Student: The target is a STAS/SEC14 domain-containing protein from Flavobacteriaceae, and the binder is a 74-residue minibinder.

Target sequence: MVSSFSVENKKDHLVIIVEGNYDYWEFLEYPQQILNTCKEHDCDKVLVDLSSVKSEEIALIELFFLGEKIAKILGKKIMLALIWKRESLSDFLVDVATNRSARLKVFDTVKRAEYWLLHQY

Starting binder sequence: MLSKKEQKELNAAVEKIAEPILKEMGRLYKEGDSKEDDERFDILKAMVKGLLKAVKDNPEAKRVIARVFQKYKL

Predicted starting complex, target first:
Amino acid sequence: MVSSFSVENKKDHLVIIVEGNYDYWEFLEYPQQILNTCKEHDCDKVLVDLSSVKSEEIALIELFFLGEKIAKILGKKIMLALIWKRESLSDFLVDVATNRSARLKVFDTVKRAEYWLLHQY
Amino acid sequence: MLSKKEQKELNAAVEKIAEPILKEMGRLYKEGDSKEDDERFDILKAMVKGLLKAVKDNPEAKRVIARVFQKYKL
């Protein structure tokens, strides 16, 4: 296990904190885990904080498949805010996912992410 | 552990497999507009995913696939 996944239910949205090292194959399973967690808590808005995840290099092909998986699994059902400070990489991930109708946005602060999640109807 | 010769041969084989798949994926991504194109794209995706899994423990071979992807993504 290269990373850990912790959940806090804040009633109007979930907060999931991921810590440890980036691993493509482990992260590829996270969209399904996010969906399952959202169903478990009857919540369709989630903030996933990746700011503590350590990575040396993430290939664009990996981001392509991760973005596609986010869209396929979460689709329009789950509103997803990511906290991630990898600007060019996050733009590519968002483009892949949102071109496939995902409700995804990336932020560098929790405050801005929560504002977006809670002020969208 | 692969020798230098074995690694070079693996990299070349991986590139030879990946090149036509990713080239066609890139074309379909830009030009595809039919159900048939979508189905072909899905098949090619499965092939690339299979190739990534086959070399997941070989960082050099993984980098070959990534380089070919970048070549054809745009």

What does the site on the target look like?

Tutor: It is mostly helical. The target's helices supply aromatic Tyr24, Trp25, Phe64, Phe65 and Phe92, aliphatic Leu28, Leu60 and Ile61, and charged Glu62, Glu68 and Arg100, while Glu57 and Ala59 lie in loops. Nothing here is measured: structures are computed, and each verdict on binding rests on a predicted score for the interface.

Student: What does A66D do, in the binder's third helix?

Tutor: Predicted binding is greatly improved, and this becomes the working design. The starting binder cannot be placed reliably on the target. Now binder Asp66 rests against target Ala59, Leu60 and Ile61 and hydrogen-bonds to the backbone of Leu60 and Ile61. A carboxylate suits the exposed backbone NH groups at the start of a helix, so it probably anchors the binder there.

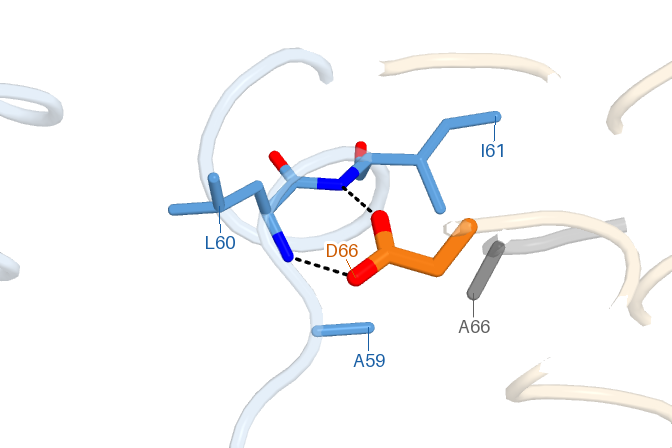
A66D beside target Ala59, Leu60 and Ile61, with the old side chain gray, the new one orange and target residues blue. Each close-up shows one of several predicted models, with close polar atoms joined by dashes; the discussion ignores those that don't recur across predictions.

Student: What about L22K+L52F, in the first and second helices?

Tutor: The pair is predicted to be strongly deleterious. In the working design, binder Leu22 only grazes target Ile61, while binder Leu52 sits against target Ile61 and Phe65. The mutant has no dependable placement. A charge near this hydrophobic surface or an oversized ring could be responsible, but this design cannot separate them.

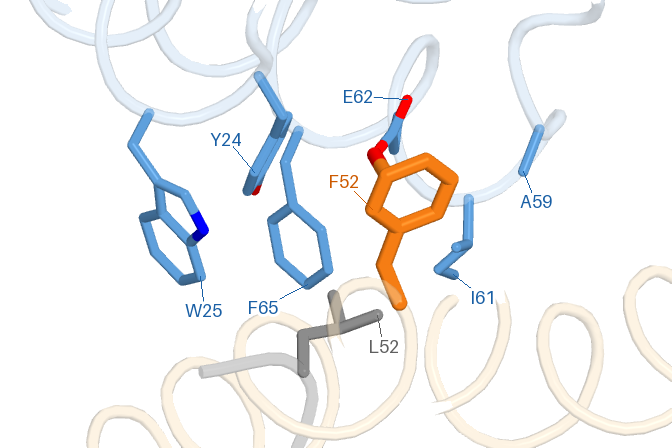
L52F among target Tyr24, Trp25, Ile61, Glu62 and Phe65.

Student: And K62I+D66W, both in the third helix?

Tutor: Predicted binding is sharply reduced. The binder gives up the salt bridge from its Lys62 to target Glu62, along with the carboxylate that bonds to the backbone of target Leu60 and Ile61, and its position becomes uncertain. Neither hydrophobic replacement can reproduce those interactions, though each one's share of the loss is unclear.

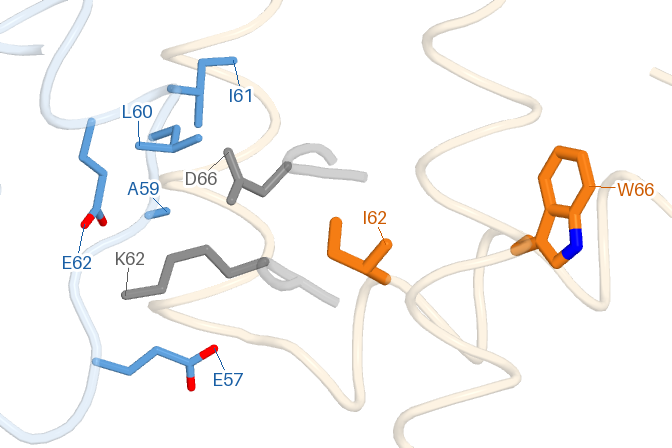
K62I+D66W laid onto the earlier design's pose, near target Glu57, Ala59, Leu60, Ile61 and Glu62.

Student: How does K45F fare, in the second helix?

Tutor: It is far inferior by the score. Binder Lys45 lies against target Phe65 and forms a salt bridge with target Glu68. Phenylalanine touches both and adds target Phe64, but cannot pair charges. Elsewhere, binder Phe41 gains contact with target Phe64, and binder Arg63 leaves target Glu57. The bulky ring may shift how the binder sits.

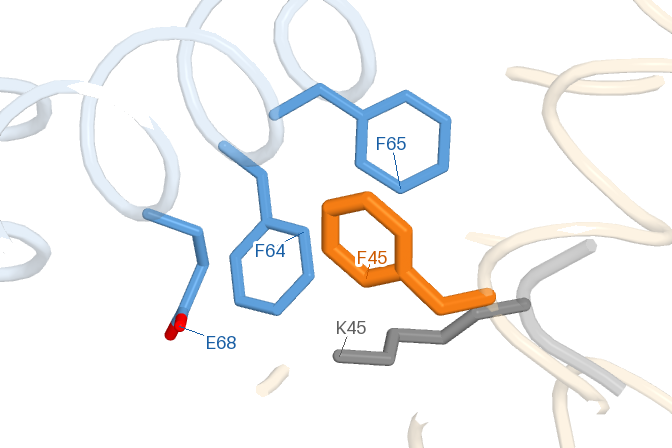
K45F with target Phe64, Phe65 and Glu68.

Student: What happens with K73F, at the end of the third helix?

Tutor: It is predicted to be beneficial and joins A66D in the working design. Binder Lys73 has no lasting contact with the target, whereas Phe73 meets target Phe64. Covering that aromatic surface plausibly explains the gain. Binder Lys45 stops packing against target Glu68, though their salt bridge remains.

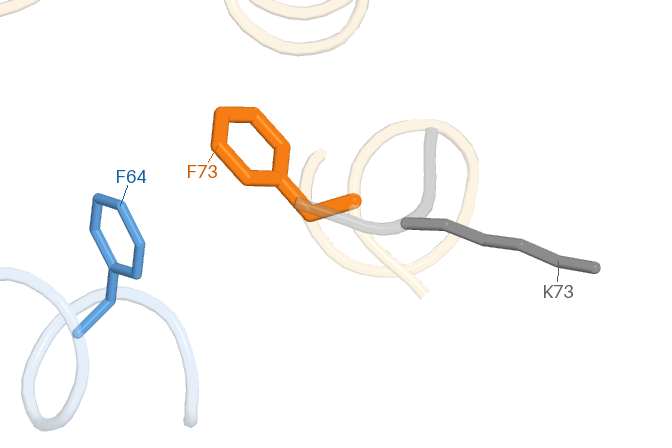
K73F next to target Phe64.

Student: What of Y29F+K62H, in the first and third helices?

Tutor: Predicted binding is reduced. Binder position 29 contacts target Phe64 with or without its hydroxyl. Binder His62 hydrogen-bonds to target Glu62, replacing the lysine's packing and salt bridge. The lost charge pairing is a reasonable suspect, but an effect of Y29F cannot be excluded.

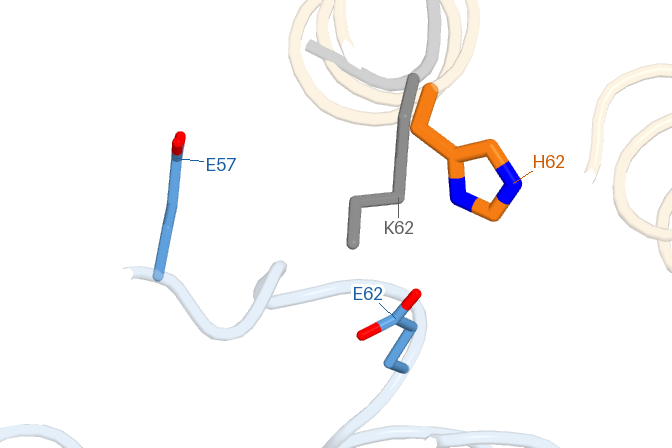
K62H near target Glu57 and Glu62.

Student: How does M1S+K45H compare?

Tutor: By the score, it is inferior. Neither residue at the binder's N-terminus holds a target contact. Binder His45 stays against target Phe65 but lacks the salt bridge to Glu68. Binder Lys49 and Leu52 both lose target Phe65, while Lys49 picks up target Trp25 and binder Leu74 picks up target Phe92. Poorer coverage of Phe65 may outweigh those additions.

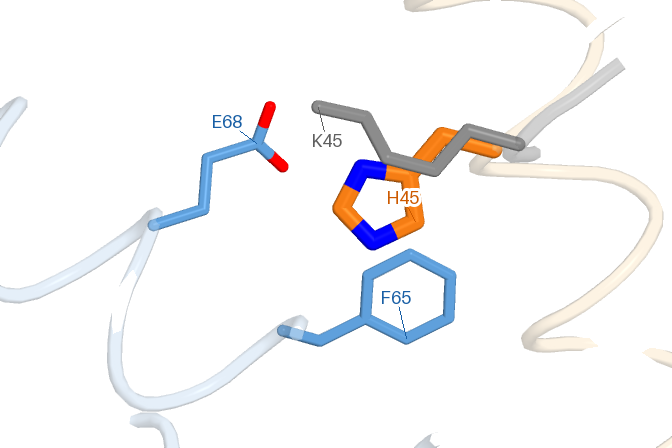
K45H alongside target Phe65 and Glu68.

Student: What does D66E do?

Tutor: It is predicted to be deleterious. Binder Glu66 still hydrogen-bonds to the backbone of target Leu60 and Ile61 and touches Ala59 and Leu60, but no longer packs against Ile61. Since the charge is the same, the extra methylene probably makes for a looser fit.

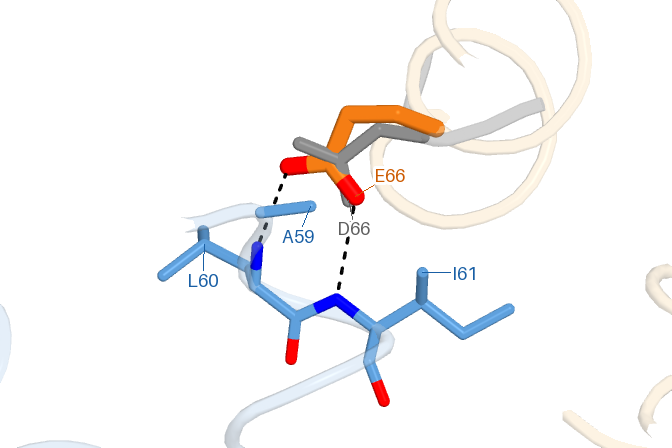
D66E with target Ala59, Leu60 and Ile61.

Student: And L22K+K56H, which includes a position in the loop after the second helix?

Tutor: Predicted binding is greatly reduced, and no trustworthy bound arrangement emerges. Binder Leu22 and Lys56 only brush target Ile61 and Trp25, respectively, so the contacts explain little. Both designs containing L22K lose their placement, hinting that the leucine supports the binder's own fold, but each carries another mutation too.

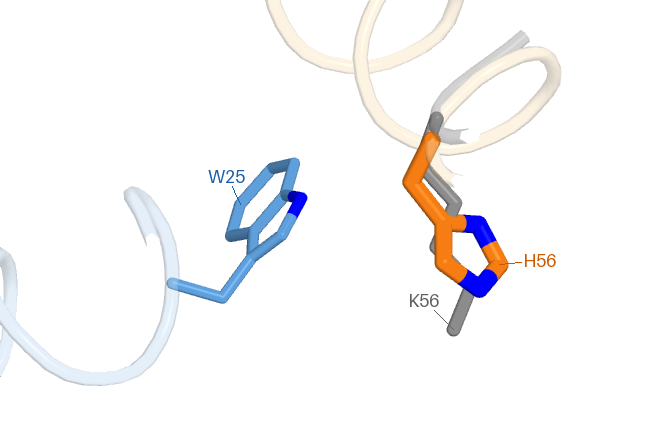
K56H beside target Trp25.

Student: What about L52Y?

Tutor: Predicted binding is essentially unchanged, so leucine stays. Binder Tyr52 keeps target Ile61, trades Phe65 for Tyr24, Trp25 and Glu62, and hydrogen-bonds to that glutamate. Meanwhile, binder Val48 loses target Phe65, and binder Lys62 loses its packing and salt bridge with target Glu62. Gains and losses appear to cancel.

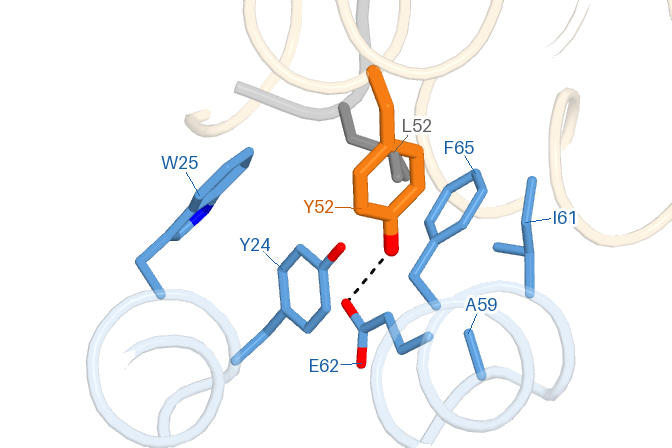
L52Y amid target Tyr24, Trp25, Ile61, Glu62 and Phe65.

Student: How does K49L+G50A fare, in the second helix?

Tutor: The pair is predicted to be neutral and is not kept. Binder Leu49 retains the lysine's contact with target Phe65 and adds Tyr24 and Trp25, and binder Leu52 also reaches target Trp25. Binder position 50 has no stable target contact either way. The added hydrophobic contact brings no evident reward.

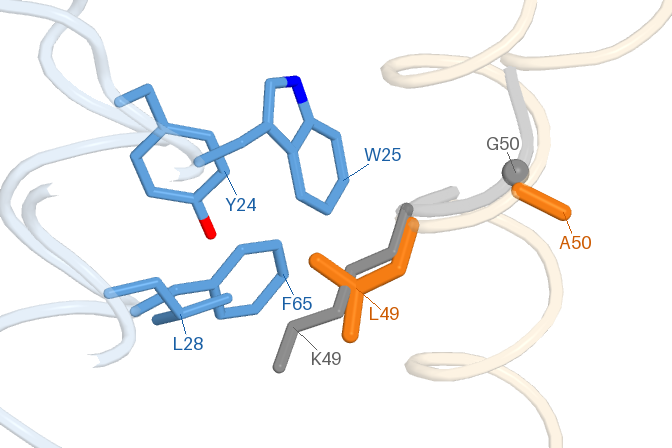
K49L+G50A with target Tyr24, Trp25, Leu28 and Phe65.

Student: And K45T?

Tutor: It is about level by the score, and lysine stays. Binder Thr45 keeps contact with target Phe65 while giving up the salt bridge to target Glu68. That bridge therefore seems dispensable, and its loss alone is unlikely to explain the phenylalanine and histidine designs. Both of those introduce a ring and rearrange other contacts.

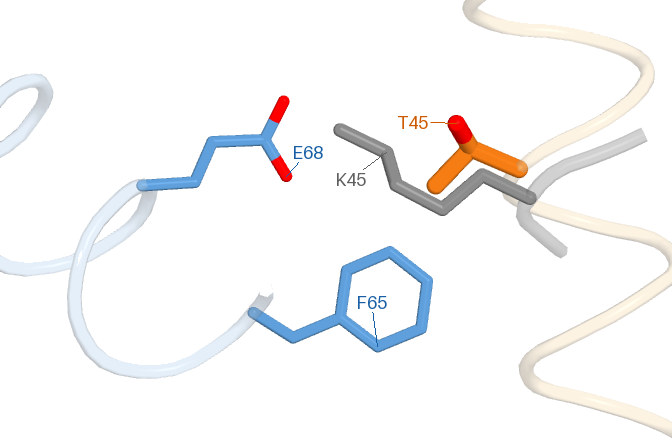
K45T near target Phe65 and Glu68.

Student: What does F69T do, in the third helix?

Tutor: It is predicted to be highly deleterious. Binder Phe69 spans target Leu60, Ile61, Phe64 and Phe92, whereas threonine reaches only Leu60 and Ile61. Binder Asp66 also loses its packing against target Leu60 and its hydrogen bond to Ile61. Binder Lys62 gains a hydrogen bond to the backbone of target Glu57, and binder Leu74 meets target Leu60, but these do not compensate. The ring probably both fills the hydrophobic patch and steadies Asp66.

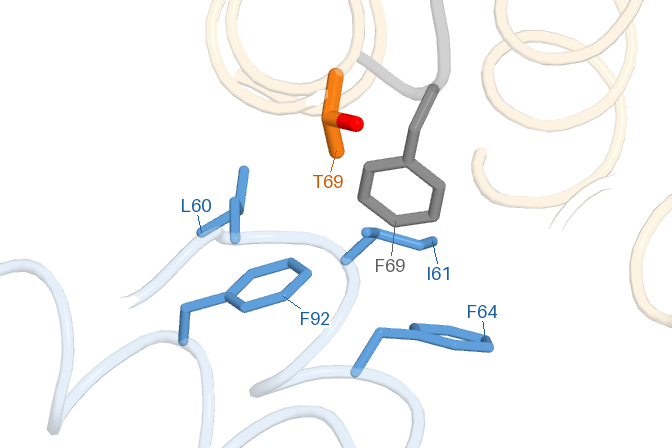
F69T among target Leu60, Ile61, Phe64 and Phe92.

Student: What about D66F?

Tutor: That design is far inferior by the score, with no reliable position on the target. A phenyl ring cannot make the aspartate's hydrogen bonds to the backbone of target Leu60 and Ile61. This single mutation suggests that the spot needs a polar partner despite the hydrophobic side chains around it.

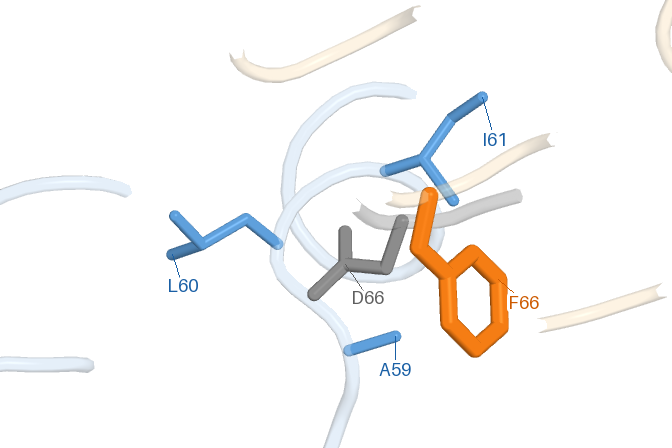
D66F next to target Ala59, Leu60 and Ile61.

Student: How does L52F behave on its own?

Tutor: Predicted binding is reduced. Binder Phe52 keeps target Ile61 but exchanges Phe65 for Tyr24 and Glu62, and binder Lys62 stops packing against that glutamate. Unlike tyrosine, this ring offers the carboxylate no hydrogen bond, which may explain the difference between them.

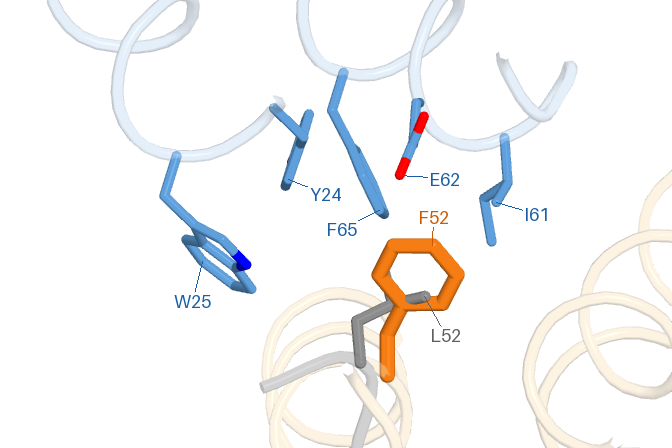
L52F with target Tyr24, Trp25, Ile61, Glu62 and Phe65.

Student: And K45R+K49Q?

Tutor: The pair is superior by the score, and both mutations enter the working design. Binder Arg45 preserves the contact with target Phe65 and the salt bridge to Glu68. Binder Gln49 keeps target Phe65, adds Trp25 and hydrogen-bonds to Tyr24. An amide suits aromatic residues with polar edges, so glutamine may be the contributor, although neither mutation is tested alone.

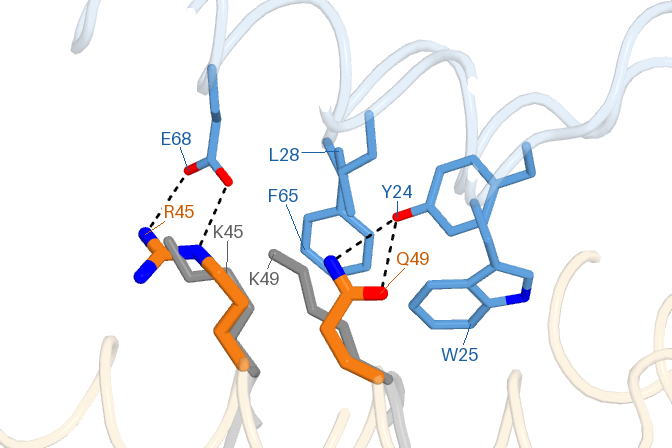
K45R+K49Q beside target Tyr24, Trp25, Leu28, Phe65 and Glu68.

Student: What happens with K53M+D66W, in the second and third helices?

Tutor: Together they are predicted to be deleterious. Binder Met53 lies against target Trp25, as the lysine does. Binder Trp66 touches target Glu57, Ala59 and Ile61 but loses Leu60 and the backbone hydrogen bonds. Binder Lys62 also parts from target Glu62, and binder Arg63 no longer packs against target Glu57. Given the other results at position 66, tryptophan is the likelier cause.

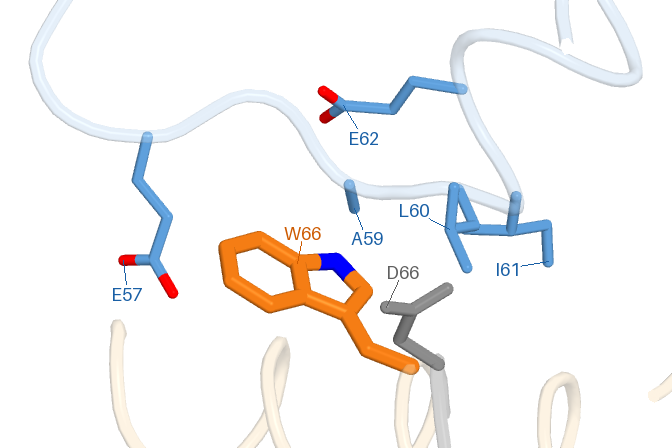
D66W near target Glu57, Ala59, Leu60, Ile61 and Glu62.

Student: How does R45A+K53R compare?

Tutor: Predicted binding is about unchanged, so the working design stands. Binder Ala45 still touches target Phe65 without any salt bridge to Glu68, and binder Arg53 maintains the contact with target Trp25. Unless the mutations offset each other, this again suggests that position 45 needs no charge.

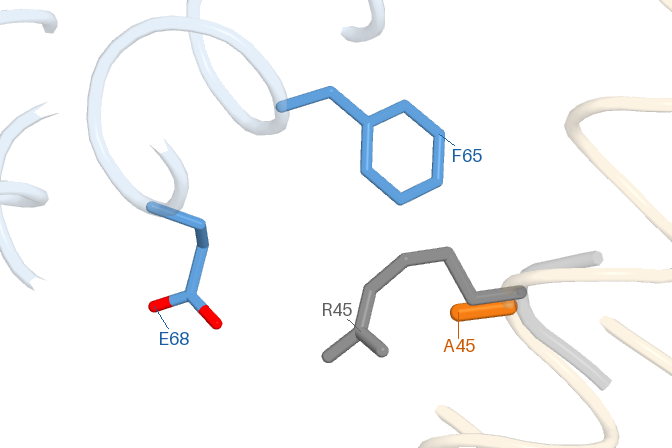
R45A with target Phe65 and Glu68.

Student: What does K53Q do?

Tutor: It is predicted to be neutral and is not carried forward. Binder Gln53 rests against target Trp25 like the lysine and adds a hydrogen bond to it. That bond may merely replace one to water.

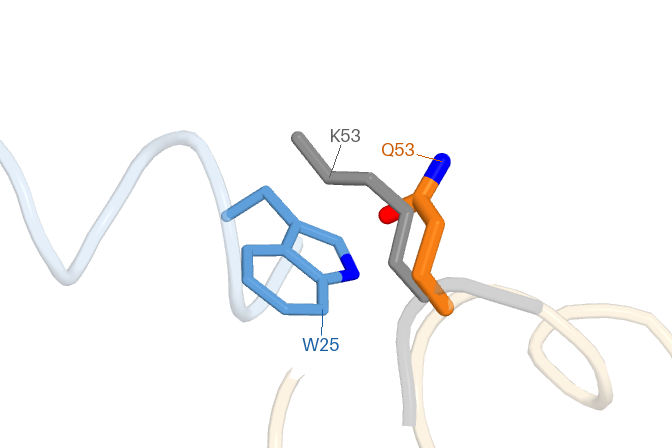
K53Q alongside target Trp25.

Student: Which design is best overall?

Tutor: It is the working design with K45R+K49Q+A66D+K73F, whose predicted binding is greatly improved over the start and whose interface is modelled with confidence.

Final binder sequence: MLSKKEQKELNAAVEKIAEPILKEMGRLYKEGDSKEDDERFDILRAMVQGLLKAVKDNPEAKRVIDRVFQKYFL

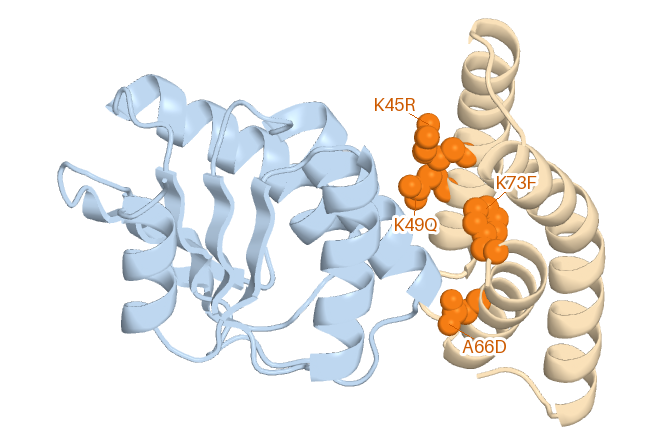
The whole final complex, with the target pale blue, the binder pale orange and side chains that differ from the start as orange spheres.

Student: So what does this target want from a binder?

Tutor: Above all, the predictions favor a short carboxylate, Asp66, against the backbone of target Leu60 and Ile61, and a large hydrophobic ring, Phe69, across target Leu60, Ile61, Phe64 and Phe92. Binder Phe73 extends the cover of target Phe64. Nearby, binder Lys62 and Arg63 pair with target Glu62 and Glu57, though their individual worth is not isolated.

On the binder's second helix, the predictions favor leucine at 52, against target Trp25, Ile61 and Phe65, with tyrosine tolerated. They also favor Gln49, which hydrogen-bonds to target Tyr24, as introduced together with Arg45. Binder position 45 touches target Phe65 and accepts long basic or small side chains, while position 53 accepts lysine, arginine or glutamine against target Trp25.

They disfavor aromatic or longer side chains at binder position 66, threonine at 69, and phenylalanine at 45 or 52. Lysine at 22, histidine at 45 and replacements of Lys62 are suspect, though seen only in pairs. Extra contacts alone are not enough, and the favored designs add them while keeping the backbone hydrogen bonds and the central hydrophobic packing intact.